User: What chemical problem does this site on a vertebrate dual specificity protein phosphatase pose for a binder?

Reply: The site is mostly loops, with exposed hydrophobic side chains lying among charged groups and backbone atoms. A binder has to cover the greasy parts without stranding the polar ones. The structures here are computed, so every effect on binding is a prediction too.

User: The target sequence is: TSGSQFEISVQALNELLANDNGLYSLPSCNYNEVFHGIYVGNAVIAQDIRKLQSLGITHIINAAEGSSLMHVNTSPDFYNGTGIVYYGIKANDTASFDLSSYFEDSSEFIDKALSQKDGRVFVHCLQGYSRSATLVIAHLMLRHKMDVKSAVCIVRQKREIGPNDGFLKQLCELNEKLALQGVIVTGT

The starting minibinder, 67 residues long, is: GLEEIFRARKASFVRKQGPLRVLRRNLRYAKDSTEEARELLKKYKKIAREVREMAKELRREERELRQ

A model of the two together, with the target as the first chain:
Amino acid sequence: TSGSQFEISVQALNELLANDNGLYSLPSCNYNEVFHGIYVGNAVIAQDIRKLQSLGITHIINAAEGSSLMHVNTSPDFYNGTGIVYYGIKANDTASFDLSSYFEDSSEFIDKALSQKDGRVFVHCLQGYSRSATLVIAHLMLRHKMDVKSAVCIVRQKREIGPNDGFLKQLCELNEKLALQGVIVTGT
Amino acid sequence: GLEEIFRARKASFVRKQGPLRVLRRNLRYAKDSTEEARELLKKYKKIAREVREMAKELRREERELRQ
Repeated sequence: TSGSQFEISVQALNELLANDNGLYSLPSCNYNEVFHGIYVGNAVIAQDIRKLQSLGITHIINAAEGSSLMHVNTSPDFYNGTGIVYYGIKANDTASFDLSSYFEDSSEFIDKALSQKDGRVFVHCLQGYSRSATLVIAHLMLRHKMDVKSAVCIVRQKREIGPNDGFLKQLCELNEKLALQGVIVTGT
Repeated sequence: GLEEIFRARKASFVRKQGPLRVLRRNLRYAKDSTEEARELLKKYKKIAREVREMAKELRREERELRQ
């Protein structure tokens, strides 16, 4: 039976994220440019203002805002005087957290950053692996009209990533929604 | 002092979360009964035990700081 060409499973995305041996690995770098002007990275780089400025970062998304051990406790005040524009999301890296409710707003923030002359955006969480990677994948789907497999591949080719299965499911749901609306073309 | 020791151990605990997460995920999707799966399980059990002990120690140290 033919499934809809719009249906992509979480398992299919996990297969794209694994290496040739079927294994996941941690990123080898603290940050990577994964798409023109879009960086994904960890909390170490996010809190290194000199490094952010040397990279020309003008905008930052903290996809792990919070004070717990699994969050990054920065705020607009942390970047006061730097010129870096800040957007914080209090997201948990759990399958039950609805990160999709932030996809549109985070994508708009990225668009605004990149529309500025020499604008560059750093999207991070604690490890630059799940929460932040998911937001960038969603942005590519929403603004560059990519299906989920294409968007995942583009980011994965630049950085080892592994959104949790709940986030992957939310990306699959976005993919189906965009395909049904005629925004993206899947399976080509 | 106590606060410096707590901060250092908290940082170490946080650094172990990435490896633990990757090992757990690889075990979930690894092919059954392979040498690779056995090695992943050994690494996972070791790090998981270390993280459990670190969490216990961090909770105790946090209580001492509150006193």

What happens if the binder's tyrosine 29 goes to threonine?

Reply: Predicted binding is about unchanged, so the starting design stays. Tyr29, on the binder's first helix, hydrogen bonds to the target's Asn14 and Asp165, whereas threonine only grazes target Gly22. Those bonds appear dispensable.

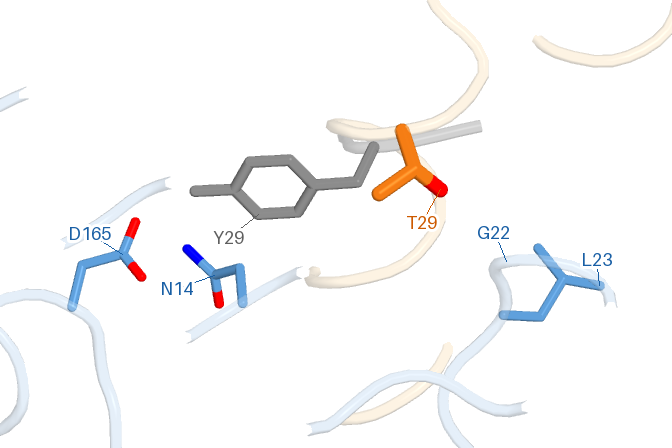
Tyrosine 29 to threonine near target Asn14, Gly22 and Asp165, with the old side chain gray, the new one orange and target residues blue. The close-ups each come from a single predicted structure, whose polar contacts are dashed; the text counts only contacts that most of the models share.

User: And valine 22 to asparagine with arginine 25 to tyrosine?

Reply: This mutant is predicted to bind more weakly and is dropped. Binder Val22 rests against target Tyr24, Ser25, Leu26 and Tyr129, while Arg25 bonds to the target backbone and pairs with Asp165. Putting an amide on that largely hydrophobic patch or removing the charge could each hurt, but the mutant's placement is too uncertain to tell.

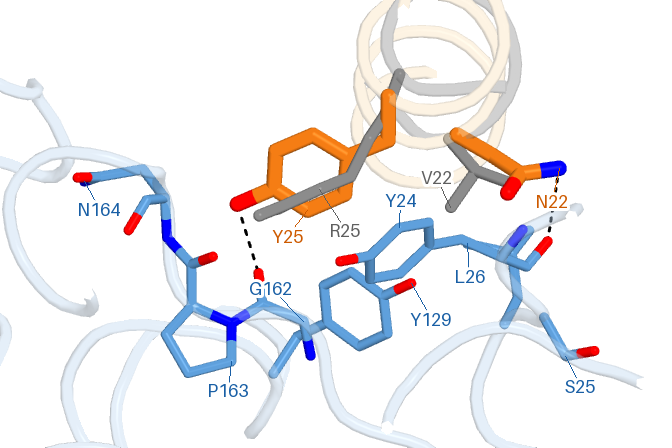
Valine 22 to asparagine and arginine 25 to tyrosine, with target Tyr24, Leu26, Tyr129 and Gly162.

User: What about arginine 21 to tryptophan with asparagine 26 to phenylalanine?

Reply: The modelled interaction gets weaker, and the starting design stands. Binder Arg21 forms a salt bridge with target Asp93, and Asn26 hydrogen bonds to the backbone of target Tyr24. Aromatic rings would be poor substitutes for either link, though no reliable bound arrangement emerges to show what they do.

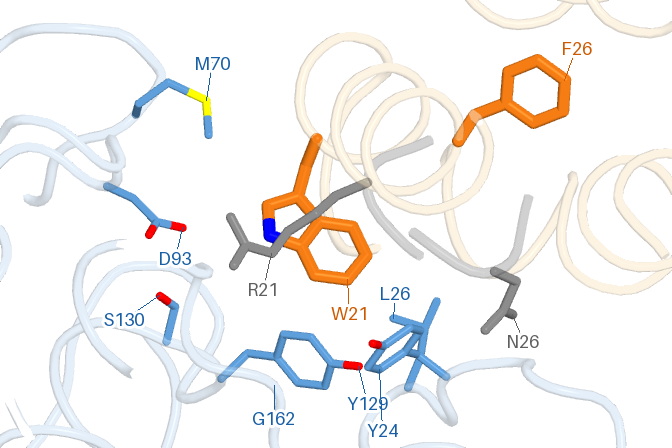
Arginine 21 to tryptophan and asparagine 26 to phenylalanine, with target Tyr24, Asp93 and Tyr129.

User: Suppose tyrosine 29 goes to arginine.

Reply: The mutant is predicted to bind more tightly and becomes the best design so far. Arg29 trades tyrosine's bonds for a salt bridge with target Glu15, a hydrogen bond to the Gly22 backbone and packing against Tyr24. A long, flexible side chain with a donor at its tip seems to suit this spot.

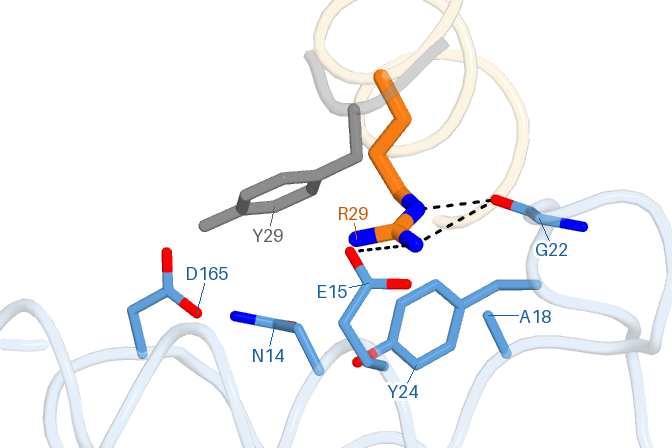
Tyrosine 29 to arginine, with target Glu15, Gly22 and Tyr24.

User: On that design, what do glutamine 17 to glutamate and glutamate 62 to lysine do?

Reply: The modelled interaction gets stronger, and both are carried forward. Binder Glu17 keeps glutamine's contact with target Met70 and adds a hydrogen bond to Gln127. On the binder's second helix, Lys62 reaches the backbone of target Ser67, where glutamate had no lasting partner, and Arg59 now meets target Leu69. Either mutation could account for the gain.

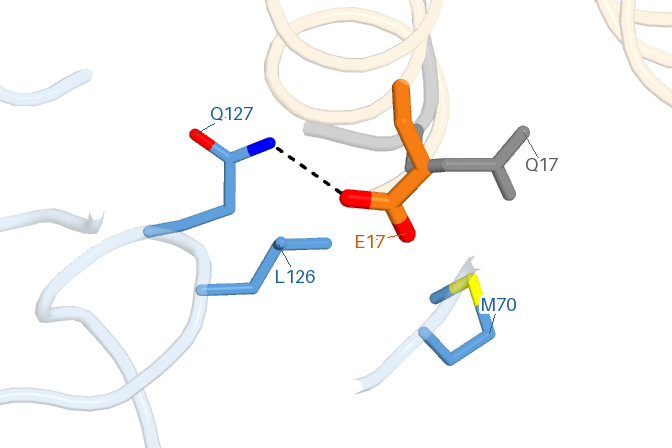
Glutamine 17 to glutamate, with target Met70, Leu126 and Gln127.

User: How about phenylalanine 13 to leucine with glycine 18 to alanine?

Reply: Binding is predicted to be far weaker, so neither is kept. Binder Phe13 covers target Leu69 and Met70, while Gly18 only brushes Leu26 and Gln127. Losing the broad ring may matter, but the mutant cannot be placed with confidence, and the two effects cannot be separated.

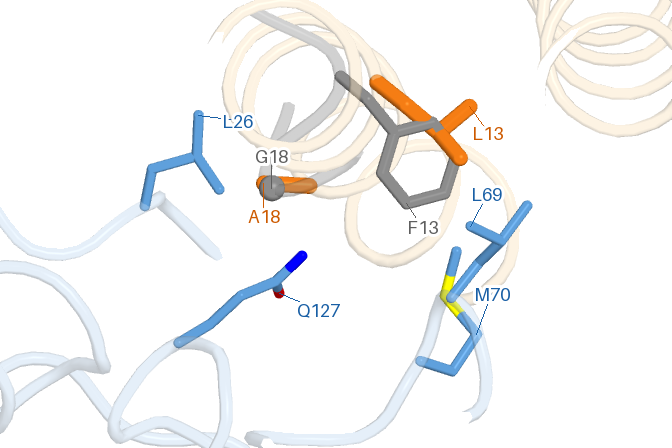
Phenylalanine 13 to leucine and glycine 18 to alanine, with target Leu26, Leu69, Met70 and Gln127.

User: And arginine 29 to phenylalanine with alanine 55 to tyrosine?

Reply: This pair is predicted to bind more weakly and is set aside. Binder Phe29 lies against target Asn14 and Tyr24 but cannot make arginine's bond to the Gly22 backbone. Tyr55 reaches target Leu69 better than alanine does, yet binder Arg59 loses its contact there. The new packing may not repay those losses.

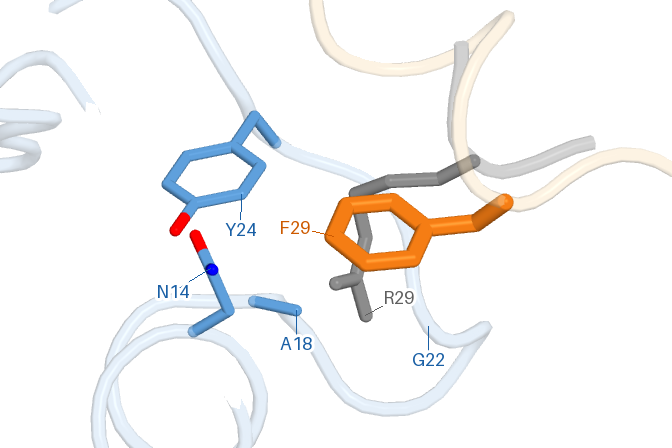
Arginine 29 to phenylalanine, with target Asn14, Gly22 and Tyr24.

User: What does glutamate 36 to glutamine do?

Reply: The modelled interaction holds about steady, and the best design so far is unchanged. Glu36, on the binder's second helix, has no persistent target contact, and glutamine just skims target Leu23. The charge seems unimportant at this fringe.

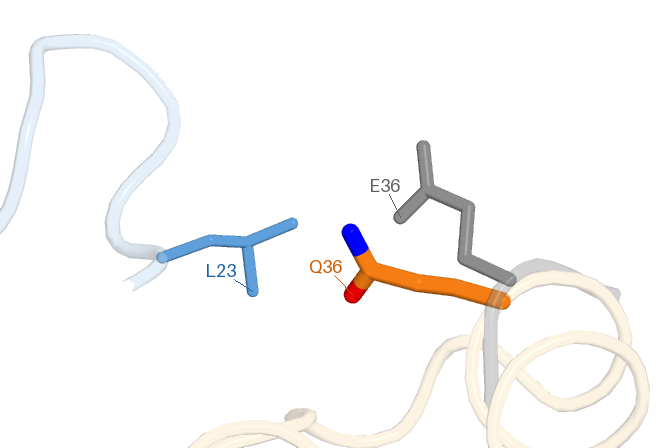
Glutamate 36 to glutamine, beside target Leu23.

User: What about lysine 10 to tyrosine with glycine 18 to leucine?

Reply: Tighter binding is predicted, making this the best design so far. Binder Leu18 settles against target Leu26, Pro27 and Gln127, a surface that glycine hardly reaches. Tyr10 gives up lysine's contact with target Leu69 and its bond to the His71 backbone for light touches around Ala43 and Val72. Filling the space at 18 is the likelier explanation, though neither mutation is seen alone.

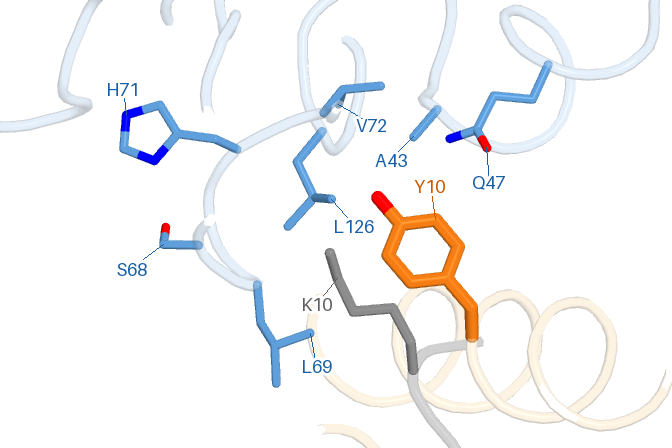
Lysine 10 to tyrosine, with target Ala43, Leu69, His71 and Val72.

User: And valine 14 to leucine with valine 22 to leucine?

Reply: The modelled interaction gets weaker, so both valines stay. Binder residue 14 shifts from target Val44 to Leu126, keeping its backbone bond to Gln127. Leu22 touches the same target residues as Val22, while binder Arg21 loses contact with target Gln127. The extra bulk may disturb the fit, but the contacts give no clear cause.

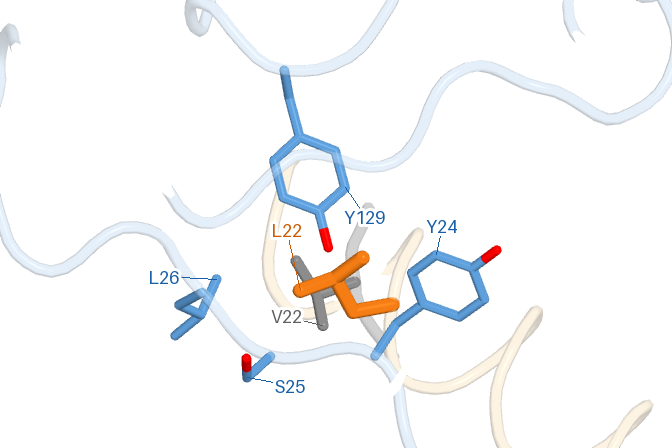
Valine 22 to leucine, with target Tyr24, Ser25, Leu26 and Tyr129.

User: What happens with arginine 24 to alanine?

Reply: Predicted binding is much the same, and the arginine stays. Although binder residue 24 sits on the first helix among contacting residues, neither side chain holds on to the target.

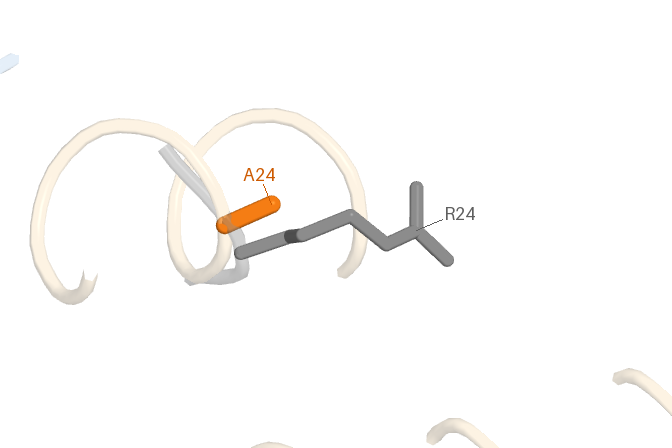
Arginine 24 to alanine, with no target residue close enough to draw.

User: How about glutamate 17 to leucine with alanine 55 to leucine?

Reply: The modelled interaction is about as strong as before, and neither is adopted. Binder Leu17 keeps the contact with target Met70 but loses the hydrogen bond to Gln127. Leu55, like alanine, scarcely reaches target Leu69. Hydrophobic contact at 17 may make up for the missing bond.

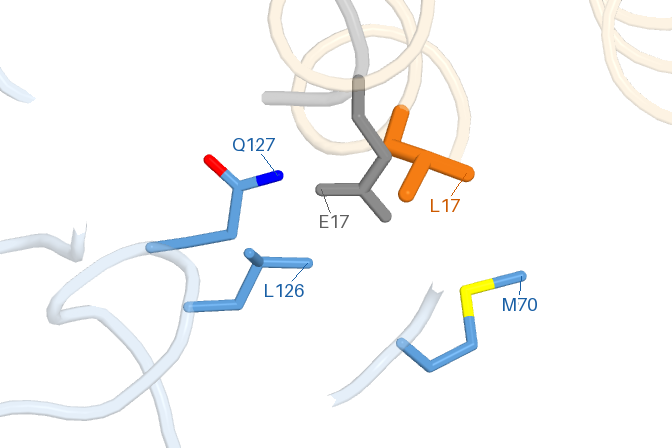
Glutamate 17 to leucine, with target Met70, Leu126 and Gln127.

User: And glutamate 17 to aspartate with isoleucine 47 to leucine?

Reply: The mutant is predicted to bind far more weakly and is discarded. Binder Asp17 still touches target Met70 but lacks the bond to Gln127, while residue 47 on the second helix stays off the interface. Leucine at 17 also lacks that bond, so its loss is an incomplete explanation. Aspartate may hold its charge too near Met70, or Leu47 may alter the binder's own packing.

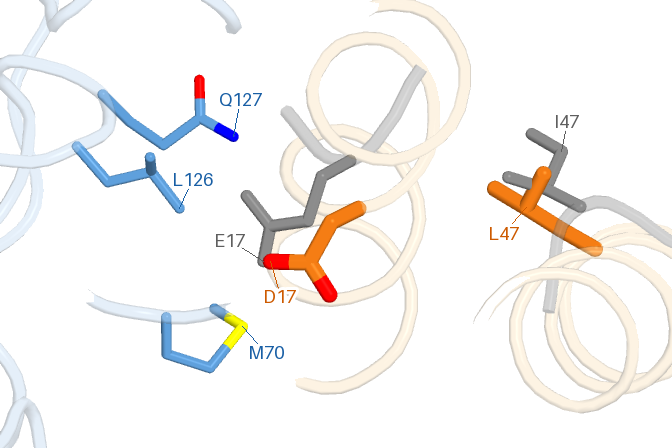
Glutamate 17 to aspartate and isoleucine 47 to leucine, with target Met70 and Gln127.

User: What about leucine 18 to methionine with aspartate 32 to proline?

Reply: The modelled interaction gets stronger, and this becomes the best design so far. Binder Met18 keeps leucine's contacts and extends to target Tyr129, and binder Arg25 regains a bond to the target's Gly162 backbone. Residue 32, in the binder's loop, has no steady target contact either way. Methionine's reach may help, as may a loop stiffened by proline.

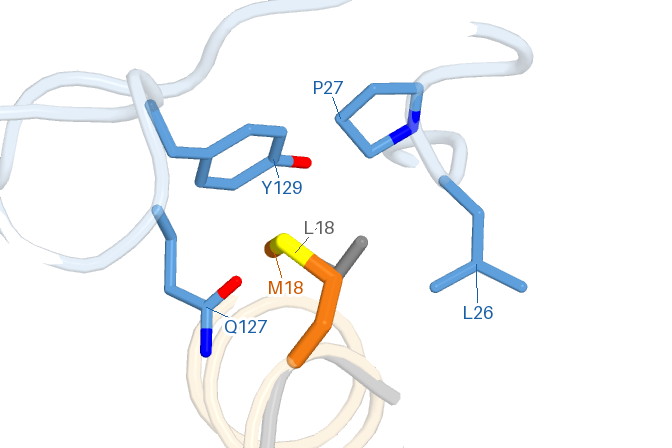
Leucine 18 to methionine, with target Leu26, Pro27, Gln127 and Tyr129.

User: And glutamate 3 to glutamine with glutamate 61 to isoleucine?

Reply: Predicted binding hardly moves, so neither is kept. These binder positions, one on each helix, make no lasting target contact before or after.

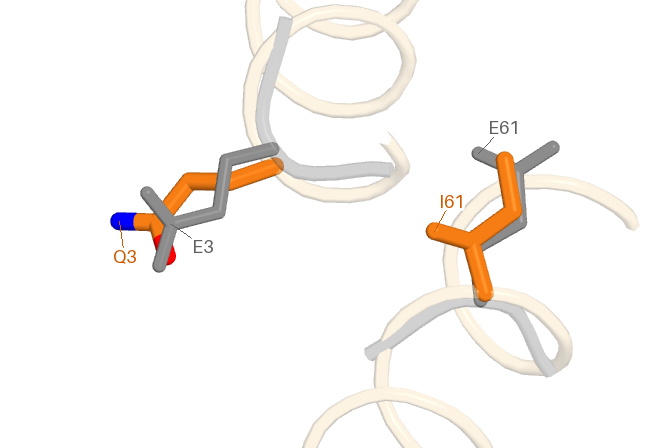
Glutamate 3 to glutamine and glutamate 61 to isoleucine, with no target residue close enough to draw.

User: Which design comes out best overall?

Reply: The one carrying Tyr10, Glu17, Met18, Arg29, Pro32 and Lys62. It is predicted to bind far more tightly than the start, with a confidently modelled interface.

Its sequence is: GLEEIFRARYASFVRKEMPLRVLRRNLRRAKPSTEEARELLKKYKKIAREVREMAKELRREKRELRQ

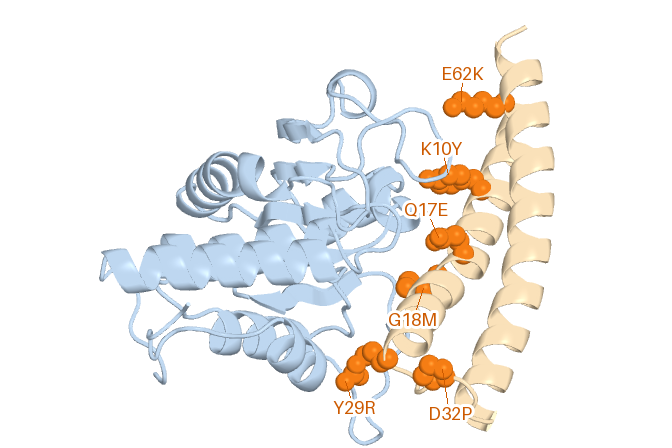
The final complex, with the target pale blue, the binder pale orange and side chains that differ from the start as orange spheres.

User: So what does this target want from a binder?

Reply: The predictions favor a first helix with a hydrophobic center: methionine or leucine at 18 and compact valine at 22, over target Leu26 and its neighbors. Binder Val14 meets target Val44, and Phe13 joins second-helix Leu58 and Arg59 around target Leu69.

Around that center they favor polar side chains that reach a partner: binder Arg21 to target Asp93, Glu17 to Gln127, and Arg25, Asn26, Arg29 and Lys62 to the target backbone. Arginine at 29 is the only gain isolated by a single mutation.

They disfavor replacing those arginines or Asn26 with aromatics, enlarging both valines, making 22 polar, shrinking Phe13 and putting aspartate at 17, though each of these warnings rests on paired mutations. The changes tried at binder positions 3, 24, 36 and 61 make little predicted difference.